# Fitting a helical minibinder to TusB

How can a small protein grip a surface that mixes greasy side chains with acids and exposed backbone? Such a site on TusB, a sulfurtransferase complex subunit from Gammaproteobacteria, calls for covering nonpolar groups without stranding polar ones. All structures and binding changes here are a model's predictions, not experimental observations.

Target: MMILHLINQSPFQNDNLNTCLRFIESPDSLLLIENGVYGALQKNPCCDLLQSLSKTTQIYALQPDVLARGIHEKLLPYVKQISYTDFVALSVSHHAVQSWL

Starting binder, 78 residues: QEEEEEEEIAEVKEFFEEVLEIMKRLKKEGNQSRLRTVFYIFLRYFLYVFDKNGGGEFPEEIFELFTEFAAEIEALLQ

Predicted starting complex, target first:
């Protein structure tokens, strides 16, 4: 079962990303949106777990949200920035969408 | 600037058309959860376009596209 995990809150504000990273499995995908894009920063509370996960799981960040926050040049190199068109494609290609609120 | 506006209008129209087609398919399949997810993405996209244009001075064509698509999308969400 392929799950698209959505994180919309900053790992600097709560543990939602950390909790998600403990449950996420291949072939699931992680998509960071809204304030969740701060989880893609080179220095963030979850960077070690993200680095481990990046070897087996696709990690995405919604580029409009990254650009709005001025951090597009400070992201982890393995995080792929995606468009709204890609967001729609991911949401329909996965068997389920799990929001971590 | 005029060329950039025409490109934006075309991109918005293409995105709205793609979303509507996907939502019609999801409605036919009875996938209400995913239908609402795609609708959420549509709303986020609209707000992004609105913010990019300074929050108050939409190109008239984008507003018209939104109005046309909103009516069709509302019917799908009932």
């Amino acid at each position: 079962m392929m799950i698209l995990h959505l994180i919309n809150q900053s790992p600097f504000q709560n543990d939602n990303l950390n909790t998600c990273l403990r449950f996420i499995e291949s072939p699931d995908s992680l998509l960071l949106i809204e304030n969740g894009v701060y989880g893609a920063l080179q220095k963030n509370p979850c960077c070690d777990l993200l680095q481990s996960l990046s070897k087996t799981t696709q990690i995405y960040a919604l580029q409009p949200d990254v650009l709005a926050r001025g951090i597009h040049e400070k992201l982890l190199p393995y995080v792929k920035q995606i468009s709204y068109t890609d967001f729609v494609a991911l949401s329909v290609s996965h068997h389920a969408v799990q929001s971590w609120l | 600037q005029e060329e950039e506006e025409e490109e934006e209008i075309a991109e918005v129209k293409e995105f709205f058309e793609e979303v509507l087609e996907i939502m019609k398919r999801l409605k036919k399949e009875g996938n209400q959860s995913r239908l609402r997810t795609v609708f959420y993405i549509f709303l986020r996209y609209f707000l992004y376009v609105f913010d990019k244009n300074g929050g108050g001075e939409f190109p008239e064509e984008i507003f018209e596209l939104f109005t046309e698509f909103a009516a069709e999308i509302e019917a799908l969400l009932q």

Initially, binder Phe15, on helix 1, rests against target Tyr84, Thr85 and Val88. From helix 2, Ile41, Arg44, Tyr45 and Tyr48 also surround Tyr84. Binder Tyr40 and Arg44 engage target Glu34, while binder Arg34 hydrogen-bonds to the target backbone at Ser91, His94 and His95.

Each mutant is built from and compared with the reference, the best design so far. Replacements always refer to the binder.

## E18Q/R34M/I41F/Y45D

What follows from changing peripheral Glu18 together with three contact residues on helix 2?

Result: The combination is predicted to be severely damaging, and no reliable pose emerges. Methionine cannot make Arg34's side-chain hydrogen bonds, and aspartate puts charge where Tyr45 met target Tyr84. Either could contribute.

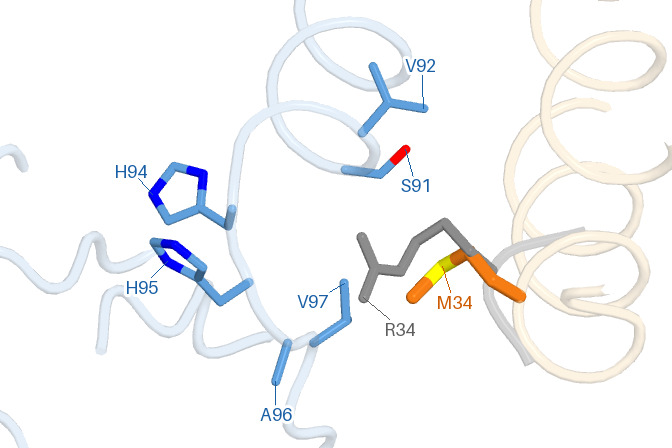
R34M overlaid on the reference pose near target Ser91, His94 and His95, with the old side chain gray, the new orange and target residues blue. Only one of the repeated predictions is pictured each time, with dashes for its possible hydrogen bonds; a bond that most other predictions lack is treated as absent in the text.

## F15L/Y45F

How do two nonpolar replacements beside target Tyr84 fare?

Result: They are computed to be highly unfavorable, leaving the binder's placement uncertain. Leucine may cover target Tyr84, Thr85 and Val88 less fully than Phe15, though Tyr45 loses its hydroxyl simultaneously.

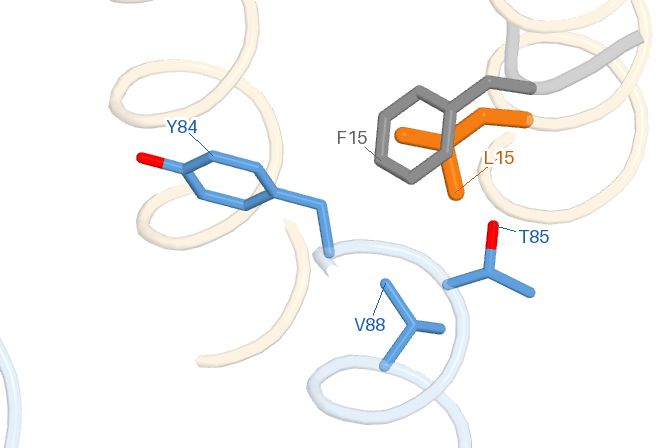
F15L beside target Tyr84, Thr85 and Val88.

## E18L/R34Q/T37A/Y45F

What if Glu18, Arg34, Thr37 and Tyr45 all become less polar?

Result: This mutant is predicted to be neutral, so the reference stands. Gln34 bonds to the target backbone at Ser91, Val92 and His94, Ala37 meets target Val97, and Phe45 stays against Tyr84. Phe45's acceptability here casts suspicion on Leu15 in the previous mutant.

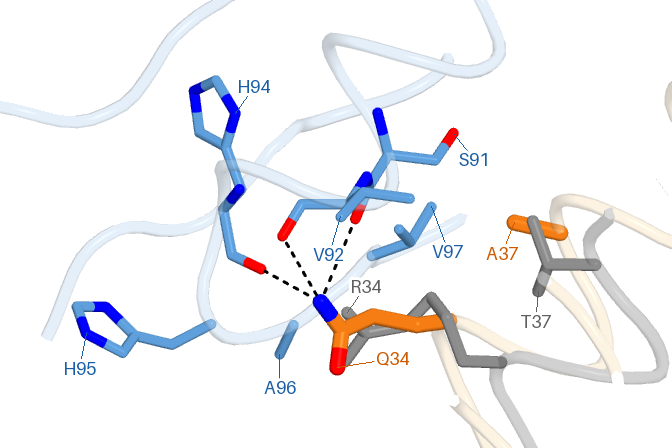
R34Q and T37A near target Ser91, His94 and Val97.

## I41F/Y45R

What happens with a ring at binder position 41 and a cation at 45?

Result: The pair is predicted to be strongly deleterious, with no dependable pose. Phenylalanine may crowd the space Ile41 fills among target Tyr84, Phe87 and Val88, or arginine may substitute poorly for Tyr45's ring.

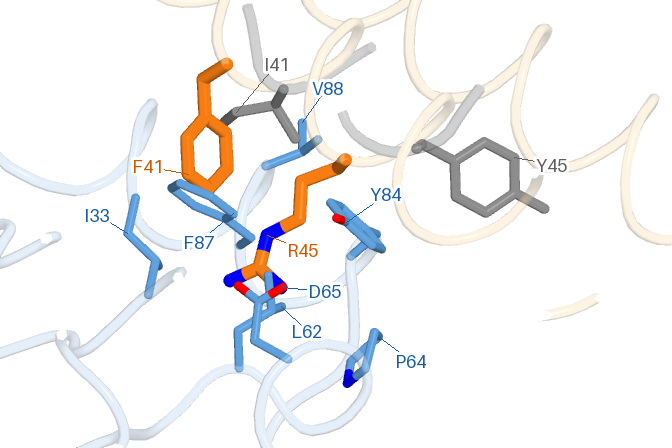
I41F and Y45R overlaid on the reference pose near target Tyr84, Phe87 and Val88.

## F15N/Y48L

What is the effect of exchanging an aromatic residue on each contacting helix?

Result: A heavily damaging effect is predicted, and the model cannot settle on a complex. Asn15 brings a polar amide to a largely nonpolar patch, while Leu48 removes the ring lying against target Pro64 and Tyr84. Their shares cannot be separated.

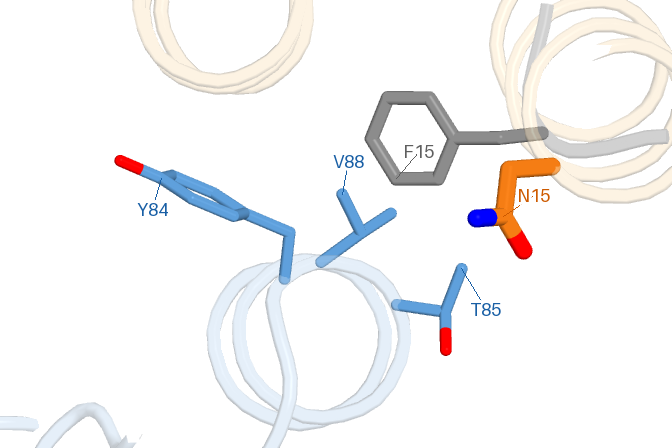
F15N beside target Tyr84, Thr85 and Val88.

## F15Y/R44T

How does the interface respond when Phe15 gains a hydroxyl and Arg44 becomes threonine?

Result: The replacements are computed to be very unfavorable, yielding no trustworthy arrangement. Threonine cannot reproduce Arg44's salt bridges to target Glu34 and Asp65, but the added hydroxyl or threonine's weak helix preference could equally be responsible.

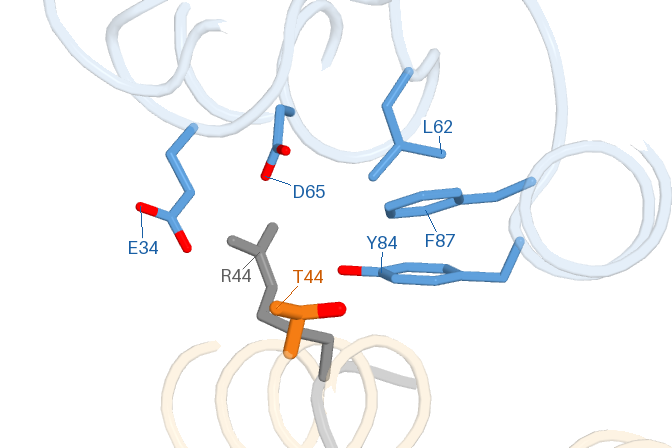
R44T near target Glu34, Asp65 and Tyr84.

## E18L/Y40H/I41V/Y48R

What comes of leucine at 18, smaller residues at 40 and 41, and arginine at 48?

Result: Together they are predicted to be sharply deleterious. Arg48 gains a salt bridge to target Asp65, and Leu18 settles against Thr85. However, His40 loses the hydrogen bond to target Glu34 and Val41 no longer reaches Tyr84; these losses may outweigh the gains.

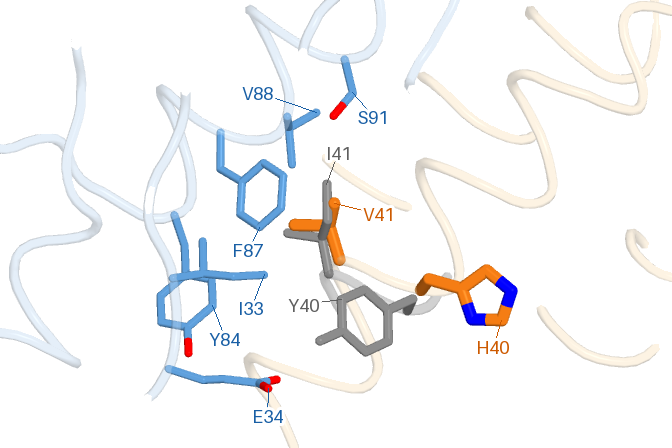
I41V and Y40H near target Glu34, Tyr84 and Phe87.

## E18Q/R34K

What if Glu18 becomes an amide and Arg34 becomes lysine?

Result: The pair is predicted to be beneficial and becomes the reference. Lys34 donates hydrogen bonds to the target backbone at Val92 and His94, binder Thr37 now meets target Val97, and Gln18 only grazes Thr85. Lysine's compact tip may suit this backbone, although neither replacement is tested alone.

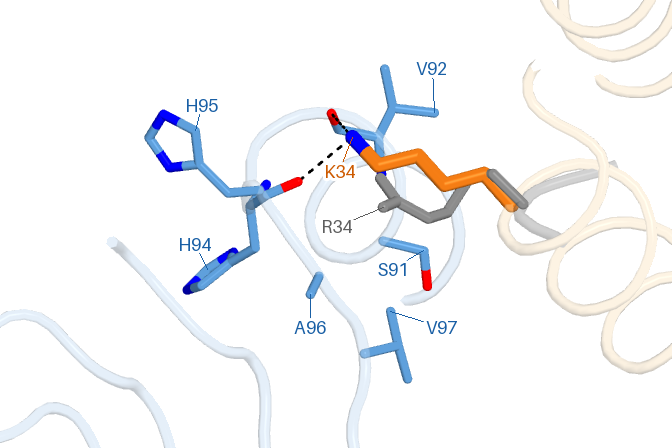
R34K near target Ser91, Val92 and His94.

## I41T

How does a smaller, polar side chain behave at binder position 41?

Result: Threonine is computed to be highly unfavorable. It still touches target Phe87 and Val88 but, like valine earlier, misses Tyr84. The Tyr40 hydrogen bond to target Glu34 and the Arg44 salt bridge to Asp65 also disappear, suggesting that isoleucine's bulk helps seat the helix.

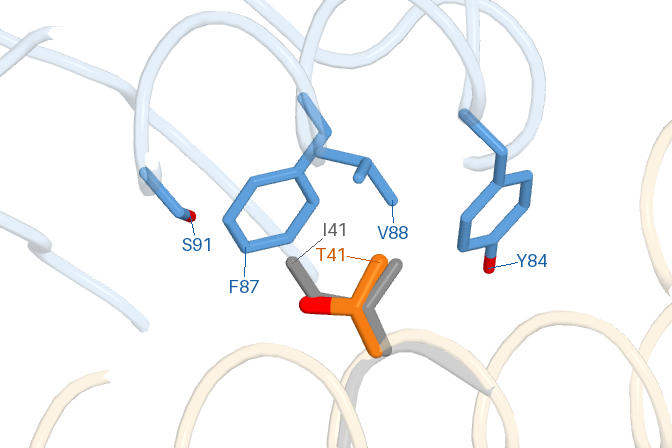
I41T among target Tyr84, Phe87 and Val88.

## V19R/I22V/Y40A/R44H

What follows from altering the edge of helix 1 and both partners of target Glu34?

Result: This set is predicted to be severely damaging, and the binder adopts a different pose. Arg19 and Val22 make no lasting contact. His44 hydrogen-bonds to target Glu34, but Ala40 merely brushes it, and the salt bridges and position 44's hold on Tyr84 are gone.

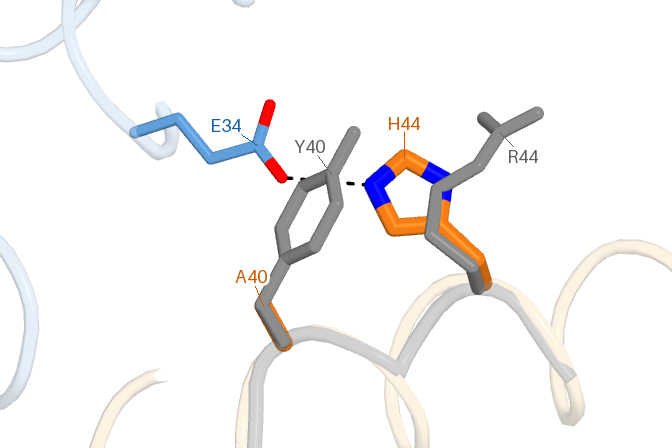
R44H and Y40A near target Glu34, with the old binder overlaid on the new pose.

## R25Y/T37W/V38M/Y40N

What do larger side chains at 37 and 38 do alongside replacements at 25 and 40?

Result: A strongly deleterious change is predicted. Trp37 reaches target Leu6, Phe87 and Val97, and Met38 meets Ser91, but Tyr25 and Asn40 lack stable partners. Arg44 also loses its bridge to target Asp65. Added bulk at one end may loosen the other.

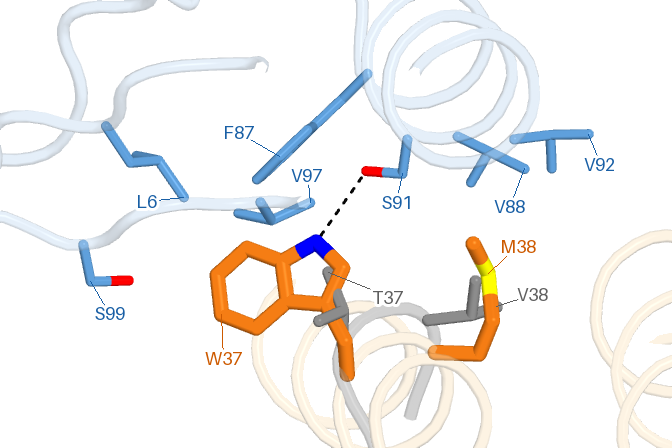
T37W and V38M near target Leu6, Phe87, Ser91 and Val97.

## Y45K

How does lysine compare with tyrosine at binder position 45?

Result: Lysine is computed to be very unfavorable. It still lies against target Tyr84, and binder Ile22 even gains contact with Val92, so the contacts do not explain the drop. A flat, uncharged ring plausibly partners Tyr84 better than a flexible cation.

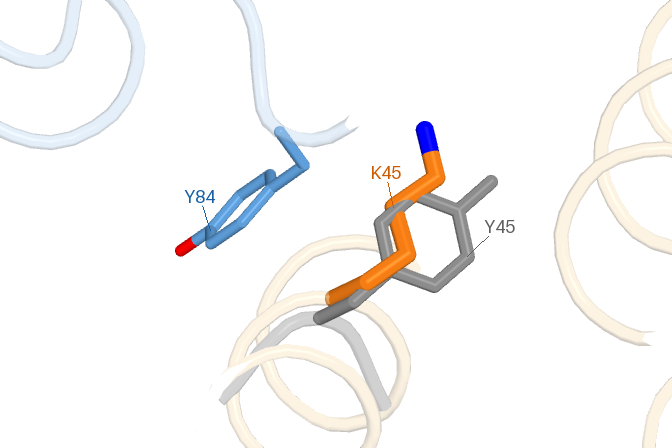
Y45K beside target Tyr84.

## F15Y/Q18P/R44E/Y48E

What happens with tyrosine and proline on helix 1 and two glutamates on helix 2?

Result: The mutant is predicted to be heavily damaging, with no credible pose. Proline tends to break helices, and the glutamates would face target Glu34 and Asp65, inviting repulsion. Tyr15's role again remains unresolved.

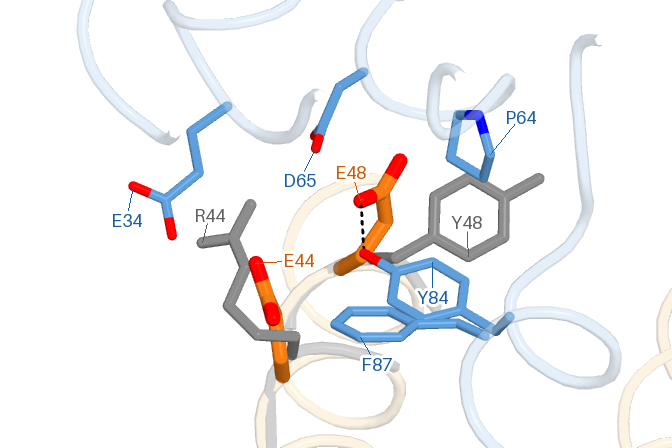
R44E and Y48E near target Glu34, Pro64, Asp65 and Tyr84.

## V38I

What does one extra carbon do at binder position 38?

Result: Isoleucine is predicted to be advantageous, and this mutant becomes the reference. Where valine skimmed target Val88, isoleucine also brushes Ser91 and Val92. Binder Ile22 meets Val92 and Lys34 adds a bond to Ser91's backbone, although Arg44's bridge to target Glu34 lapses. A snugger fit along the target helix is a likely explanation.

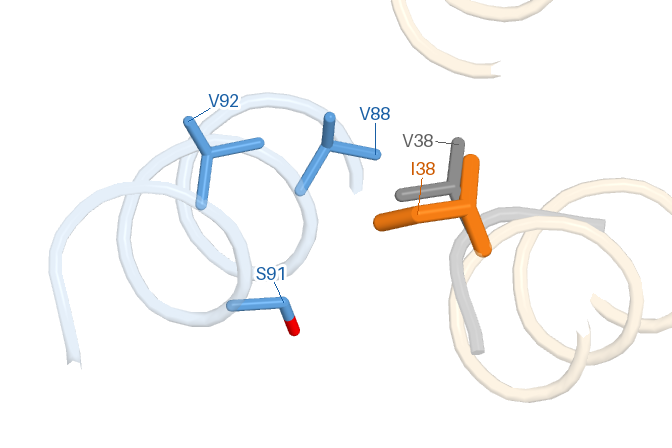
V38I beside target Val88, Ser91 and Val92.

## V19M/R25K/T37Y/I38V

What if positions 19 and 37 grow, Arg25 becomes lysine and 38 returns to valine?

Result: The combination is computed to be highly unfavorable. Met19 meets target Val88 and Tyr37 spreads across Leu6, Phe87, Ser91 and Val97, yet Ile22 leaves Val92 and Tyr40 loses its bond to target Glu34. Bulk at 37 may again interfere, but giving up Ile38 confounds that reading.

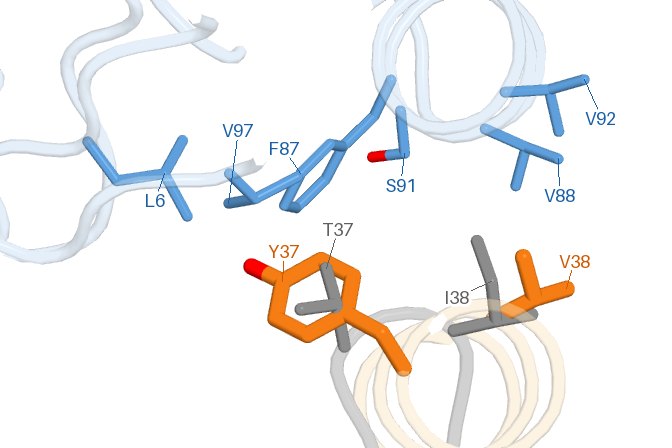
T37Y and I38V near target Leu6, Phe87, Val88 and Val97.

## Q18L/R44S/F58V/F69Y

How do leucine at 18 and serine at 44 fare alongside replacements in a loop and helix 3?

Result: These replacements are predicted to be beneficial, giving a new reference. Ser44 gives up the bridge to target Asp65 but keeps a backbone hydrogen bond with Tyr84 and adds another bond to that residue. Leu18 remains peripheral, while Val58 and Tyr69 make no persistent target contact. No single replacement can be credited, but arginine is evidently dispensable in this setting.

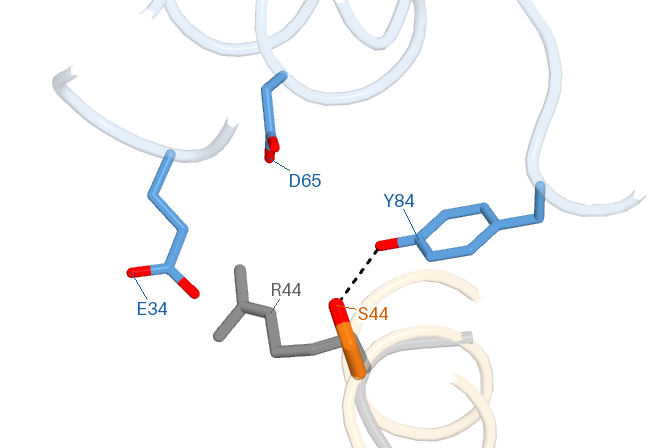
R44S near target Glu34, Asp65 and Tyr84.

## What the predictions favor

The best design carries E18L/R34K/V38I/R44S/F58V/F69Y. It has a confidently modelled interface and is predicted to be far more favorable than the start.

Final binder: QEEEEEEEIAEVKEFFELVLEIMKRLKKEGNQSKLRTIFYIFLSYFLYVFDKNGGGEVPEEIFELFTEYAAEIEALLQ

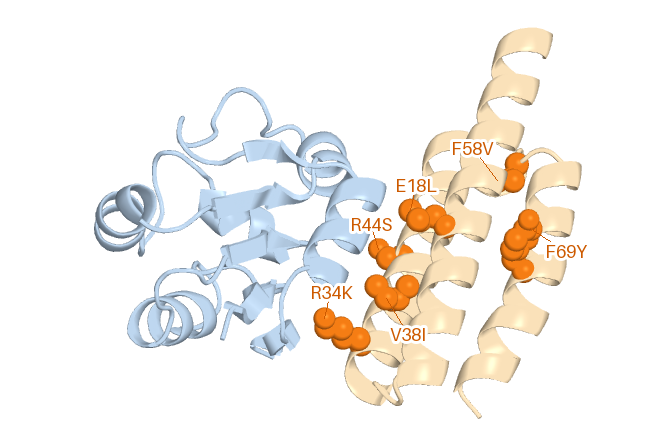
The final complex, with the target pale blue, the binder pale orange and side chains that differ from the start as orange spheres.

The predictions favor enclosing target Tyr84 and Val88 with nonpolar surface. Single replacements give the firmest guidance: isoleucine over threonine at binder position 41, isoleucine over valine at 38, and tyrosine over lysine at 45, where phenylalanine also appears tolerated. Phe15 and Tyr48 complete the enclosure and are worth keeping, though they change only in combinations.

Around this core, the model favors a hydrogen-bond donor such as lysine at 34 for the target backbone from Ser91 to His94, and Tyr40 to reach target Glu34. Serine at 44 can serve by bonding to Tyr84, without any salt bridge.

The predictions argue against shrinking Ile41 or placing charge at 45. More tentatively, they discourage large aromatics at 37, acids facing target Glu34 and Asp65, and proline within helix 1.